User: The target is the DSP-PTPase phosphatase fused to NAD+ Kinase domain-containing protein from unclassified Acidobacteriota, possibly just one domain of it.

Target sequence: MRMRASIAALLAIAGLDVVATAQQITKEPIPGIVNFARLETTVACGGSIKPEAIPELKQRGFKAIFDLQLPDERTANIDGEAAAAKAAGINFIHVPFTPTSPDTSSVDKFLSEIRKPANEPAFIHCGGGNRAAGFWFIKRVVVDKWDSDRALKEAEGLGLATAPDAPMRKFVLEYVEKHKQAG

Starting binder sequence: SEALEDVMAYLLRRYPDDFQEYFQRNDDSFEEVLERARDIAKEEAAGYDEEERVDYALNYLADVYGLDPRRDRVDSLMRDDRLRSLMRALIRS

This is the structural model for those sequences.
């Protein structure tokens, strides 16, 4: 007499409950990319990138790069990044942004470009990944019409700072409150 | 741990206007942000020279705390030899 058949039936029931809700965020070190975090096949966020890492993004299937860095950031190389993206056949969209002097025209350009199927999957990056995750939060609420709490939890997993008064977190919460009705 | 506390103490003493508010009001501990900066430099920037790894760690801190990269403050932080020495010790730990 062996009890192994009863254990298999219980495991099958438990598996159904787990499948219902989770989108997986994976964090994998990639040389030349700071703080890389990928949401399945939809998007990845990160910080500073060296142009030499862009062929790896191509091999991983990324169609677009959104660079949020200001041109005079210490780790920014906008021209080198754009040239490497062009060489790899990846769309390059520069949308410079900082939460302490916000340029909402960069948010508008991001929202316009991120909607395009030709730009999916996208890699969105800044200096440390925090601003990139904030832009994705805005997209989820304004474009995808997600509940803010759900979108915020996802963005935190992608690298958005969790501190209540962190500048990017504060900016994006205020932004979506003002712009939820745009769609 | 001692290296991490040395960096925290230095940042709060030398750059209080940039970090004091976050240390006092953050749900994330300042310690957790510094641990993430260390891990970025040790693991994600592995294979680069040590000064470049320090640059990645400091850039992460500036980004998380919303320091305007166009201000002289960020340039001063990135070129602060004492801070860079403390960050090297943290990365080596």
């Amino acid at each position: 007499m062996r009890m192994r058949a009863s254990i298999a039936a219980l495991l099958a029931i438990a598996g159904l409950d787990v499948v219902a809700t989770a989108q997986q965020i994976t964090k994998e070190p990639i040389p030349g990319i700071v703080n890389f975090a990928r949401l399945e096949t939809t998007v990845a966020c990160g910080g500073s990138i060296k142009p030499e890492a862009i062929p790896e993004l191509k091999q991983r299937g990324f169609k677009a790069i959104f660079d949020l860095q200001l041109p005079d950031e210490r780790t920014a190389n906008i021209d080198g990044e754009a040239a490497a993206a062009k060489a790899a056949g990846i769309n390059f969209i520069h949308v410079p942004f900082t939460p302490t002097s916000p340029d909402t025209s960069s948010v508008d350009k991001f929202l316009s470009e991120i909607r395009k199927p030709a730009n999916e999957p996208a890699f969105i990056h800044c200096g440390g990944g925090n601003r990139a995750a904030g832009f994705w939060f805005i997209k989820r609420v304004v474009v995808d019409k997600w509940d803010s709490d759900r979108a915020l939890k996802e963005a935190e997993g992608l690298g958005l700072a969790t501190a209540p008064d962190a500048p990017m977190r504060k900016f994006v919460l205020e932004y979506v409150e003002k712009h939820k009705q745009a769609g | 741990s001692e290296a991490l506390e040395d960096v925290m103490a230095y940042l709060l003493r030398r750059y209080p206007d940039d970090f004091q508010e976050y240390f006092q009001r953050n749900d994330d501990s300042f310690e957790e942000v510094l641990e993430r900066a260390r891990d970025i430099a040790k693991e994600e920037a592995a294979g680069y020279d040590e000064e470049e790894r320090v640059d990645y760690a400091l850039n992460y801190l500036a980004d998380v705390y919303g320091l305007d990269p166009r201000r002289d403050r960020v340039d001063s932080l990135m070129r602060d030899d004492r801070l860079r020495s403390l960050m090297r010790a943290l990365i080596r730990s």

Advisor: All structures and binding outcomes discussed here are computed, not measured.

User: The first mutant combines N26S and R84G. Binder N26 rests against target A163, and binder R84 sits near the like-charged target R74. What happens?

Advisor: The pair is predicted to destabilize the complex, so the starting design remains the parent. The mutant has no reliable pose from which to read contacts. Glycine may weaken the helix at 84, but the two edits cannot be judged separately.

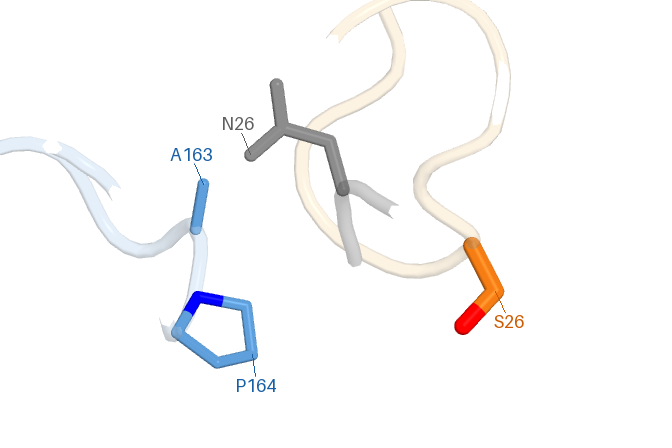
N26S laid onto the parent's pose near target A163 and P164, with the old side chain gray, the new one orange and target residues blue. Dashes in these pictures mark polar contacts in a single prediction; a bond that most other predictions lack is treated as absent in the text.

User: What about E44D with D63G? Binder E44 touches target P29 and N35. Binder D63 hydrogen-bonds to the backbone of target G128 and N130 and forms a salt bridge with target R131.

Advisor: The calculation disfavors this mutant, and the parent stays. Again the pose is uncertain. Aspartate has less reach than glutamate, and glycine has no side chain to make D63's polar contacts, so either edit could be responsible.

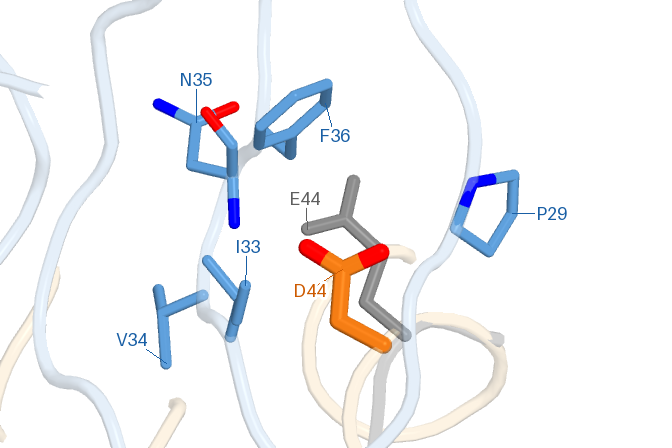
E44D laid onto the parent's pose, with target P29, V34 and N35.

User: Binder M78, in helix 5, packs against target R74. How does M78F fare?

Advisor: It is predicted to stabilize the complex and becomes the parent. F78 keeps the R74 contact, and binder Y22 now reaches target A166, though a few contacts elsewhere drop away. A firmer hydrophobic surface probably suits the arginine's long aliphatic stem.

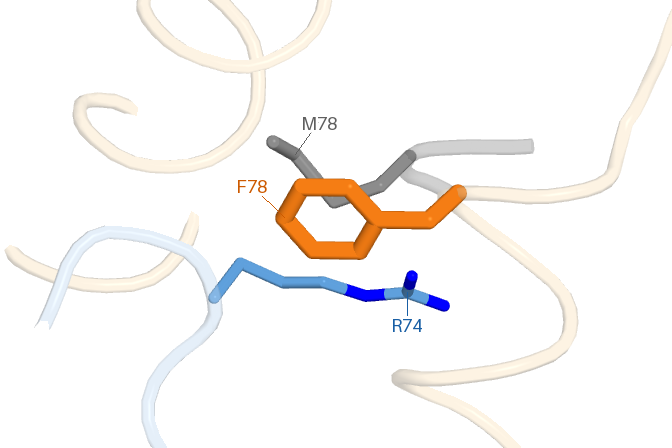
M78F beside target R74.

User: Take E43L with E44Y, in helix 3. Binder E43 only grazes target P29, while E44 now lies against target I33 and V34 and hydrogen-bonds to the backbone of G32 and N35.

Advisor: The calculation strongly favors this mutant, making it the new parent. L43 still just brushes P29, but Y44 packs along target K27, E28 and P29 and makes a backbone hydrogen bond with N35. Binder A46 also gains a contact with P29. A broad ring plausibly covers this stretch better than a carboxylate, although L43 may share the credit.

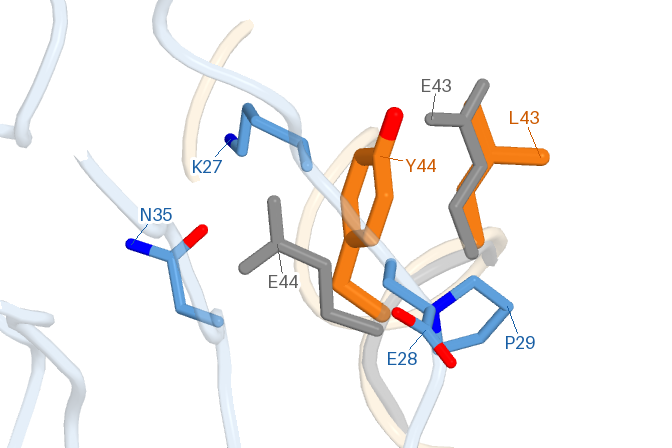
E44Y and E43L, with the old binder laid onto the new pose, near target K27, E28, P29 and N35.

User: And I40F with Y44A? Binder I40 leans on target N35, and Y44 covers target K27 through P29.

Advisor: Together they are predicted to destabilize the complex greatly, and neither is kept. F40 still meets N35, whereas A44 has no lasting contact with the target. Losing the ring's packing is a likely cause, though the bulkier F40 could also hurt.

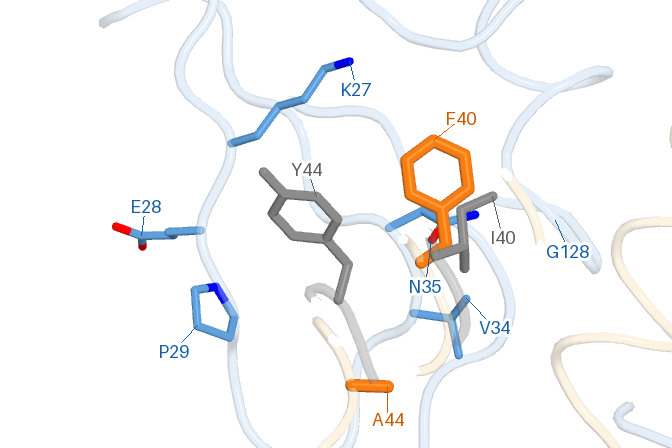
Y44A and I40F, with target K27, E28, P29 and N35.

User: Binder E32 hydrogen-bonds to target T162, and binder Y60 packs on target G128. What do E32D and Y60F do?

Advisor: This mutant is disfavored by the calculation and set aside. F60 keeps the G128 contact, but D32 loses its hold on the target, perhaps being too short to reach T162. The missing hydroxyl at 60 might matter too.

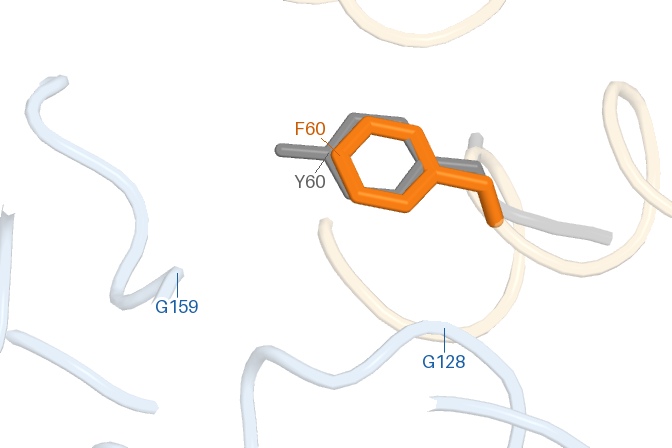
Y60F near target G128 and G159.

User: Binder F78 lies against target R74. What comes of F78L?

Advisor: Predicted stability is essentially unchanged, so the parent keeps F78. Leucine packs on R74 as well, which suggests that this contact does not require an aromatic ring.

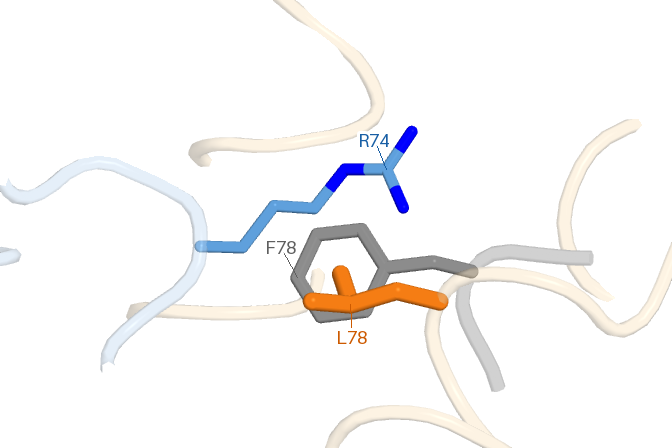
F78L beside target R74.

User: How about E32I with Y48K? Binder E32 bonds to target T162. Binder Y48, in a loop, packs on target G32, V34 and K50 and hydrogen-bonds to the G32 backbone.

Advisor: The calculation heavily disfavors the pair, leaving the parent in place. I32 makes no stable contact, and K48 gives up the tyrosine's interactions while bringing a positive charge close to target K50. Binder Y44 also slips off target K27 and E28. Lost packing and repulsion probably contribute, but their share cannot be separated from that of E32I.

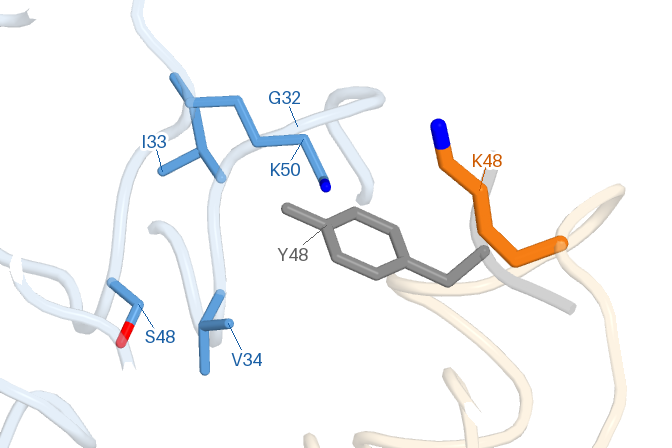
Y48K with target G32, V34 and K50.

User: Binder D75, in helix 5, only skims target R74. Does D75A change anything?

Advisor: The calculation neither favors nor disfavors it, and D75 stays. A75 has no persistent target contact. The aspartate seems too peripheral to gain much from the arginine's opposite charge.

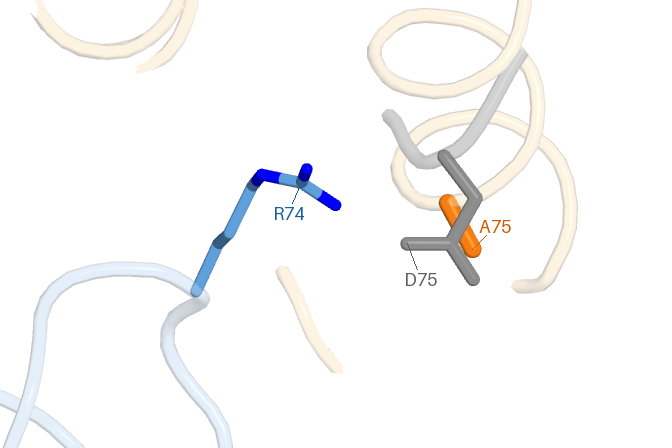
D75A near target R74.

User: What if binder F78, packed on target R74, is given the edit F78E?

Advisor: That is predicted to destabilize the complex severely, so F78 is retained. E78 still touches R74 but forms no salt bridge. With phenylalanine and leucine performing alike, the position appears to need hydrophobic packing, which an opposite charge does not replace.

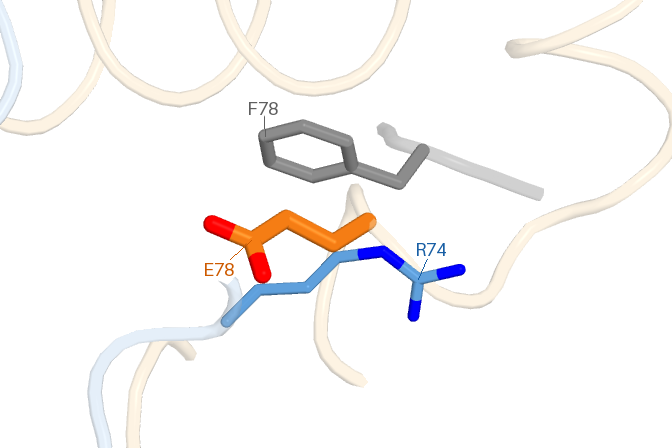
F78E beside target R74.

User: Binder A46, in a loop, nestles against target P29 and P31 and shares a backbone hydrogen bond with target G32. What about A46G?

Advisor: It is disfavored by the calculation and is not carried forward. The backbone bond survives, but both proline contacts vanish. The methyl group probably fills useful space, and glycine may also loosen the loop.

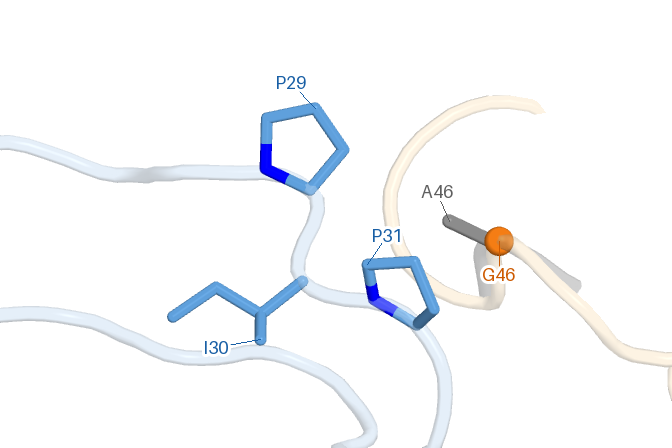
A46G with target P29, I30 and P31.

User: Consider F23Y with I40V. Binder F23, in helix 2, has no regular contact with the target, and I40 packs on target N35.

Advisor: The pair is predicted to stabilize the complex, and this mutant becomes the parent. Y23 remains off the interface and V40 still touches N35, so the contacts do not explain the gain or show which edit supplies it.

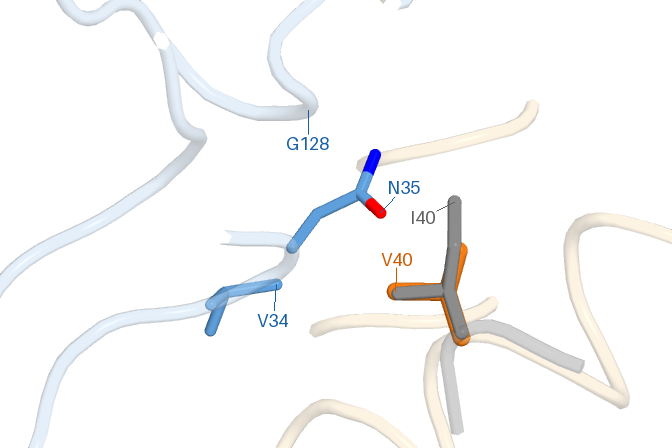
I40V near target V34, N35 and G128.

User: Binder N59, in helix 4, packs on target T75 and G127, hydrogen-bonding to T75 and the G127 backbone. How does N59Q compare?

Advisor: Modelled stability is about the same, and N59 is kept. The longer glutamine preserves the packing but loses the hydrogen bonds, suggesting that they add little net benefit here.

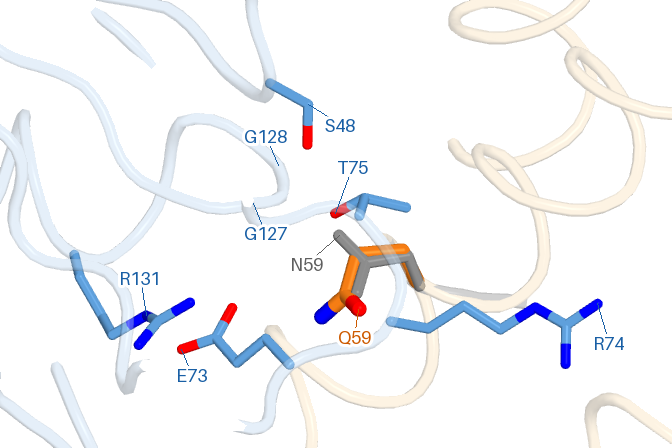
N59Q among target S48, T75, G127 and G128.

User: Binder Y56, in the same helix, touches target V34, S48 and T75. What does Y56V do?

Advisor: The calculation favors it, so it joins the parent. V56 keeps only the V34 contact. A compact hydrophobic group may fit beside that valine with less crowding, though the contacts alone do not account for the improvement.

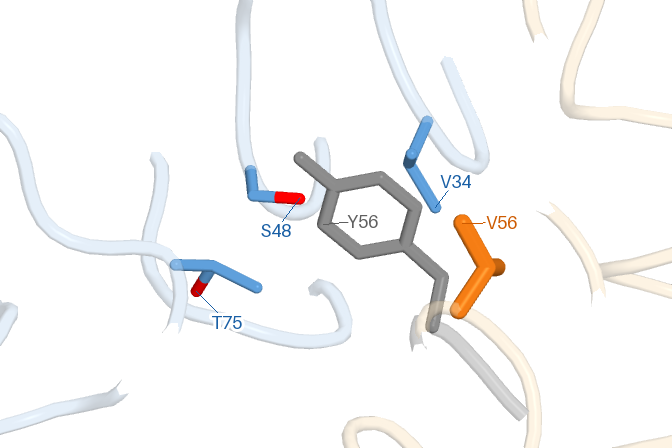
Y56V with target V34, S48 and T75.

User: Binder S29, in helix 3, rests on target A163. What is the effect of S29G?

Advisor: No clear change in stability is predicted, and S29 stays. G29 hardly reaches A163, and the salt bridge from binder D55 to target R74 is lost elsewhere. The serine's contact therefore seems minor.

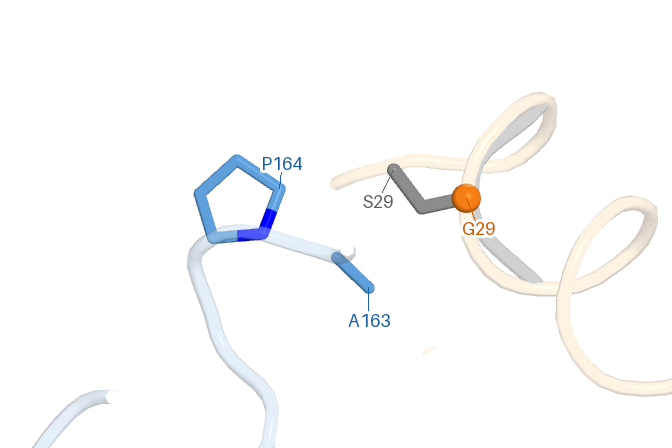
S29G near target A163 and P164.

User: Which design is best overall, and what does this target want from a binder?

Advisor: The best carries F23Y, I40V, E43L, E44Y, Y56V and M78F. The calculation favors it far above the starting design and gives it a confident interface.

Final binder sequence: SEALEDVMAYLLRRYPDDFQEYYQRNDDSFEEVLERARDVAKLYAAGYDEEERVDVALNYLADVYGLDPRRDRVDSLFRDDRLRSLMRALIRS

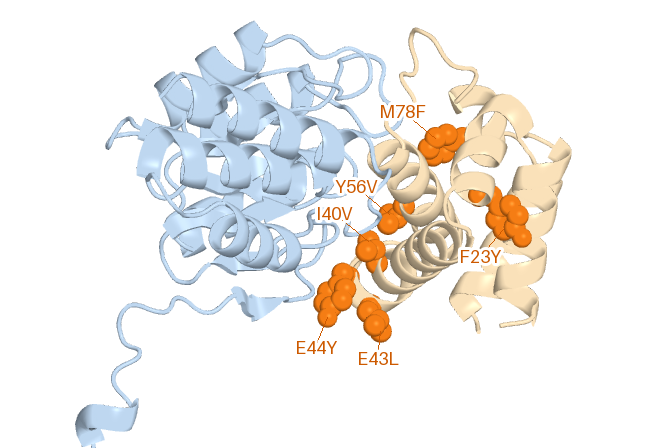
The whole final complex, with the target pale blue, the binder pale orange and side chains that differ from the start as orange spheres.

The predictions favor close packing along the target's stretch from K27 to N35. On the binder, that means tyrosine at 44 over K27 to P29, alanine at 46 against the prolines, and tyrosine at 48 beside G32, V34 and K50. The evidence for both tyrosines comes from paired edits. Valine is preferred to tyrosine at 56, next to target V34, and also fits at 40. Binder position 78 needs a hydrophobic side chain against target R74, with phenylalanine and leucine predicted to serve about equally.

Polar contacts surround this packing. Binder D63 meets target N130 and R131, while binder E52 and D55 pair with target K50 and R74, though none of the three is tested alone. Binder positions 29, 59 and 75 tolerate the edits tried.

The predictions argue against glutamate at binder position 78 and glycine at 46. More tentatively, since these edits come in pairs, they discourage shrinking Y44, placing lysine at 48 near target K50, and giving up the polar contacts of binder E32 or D63.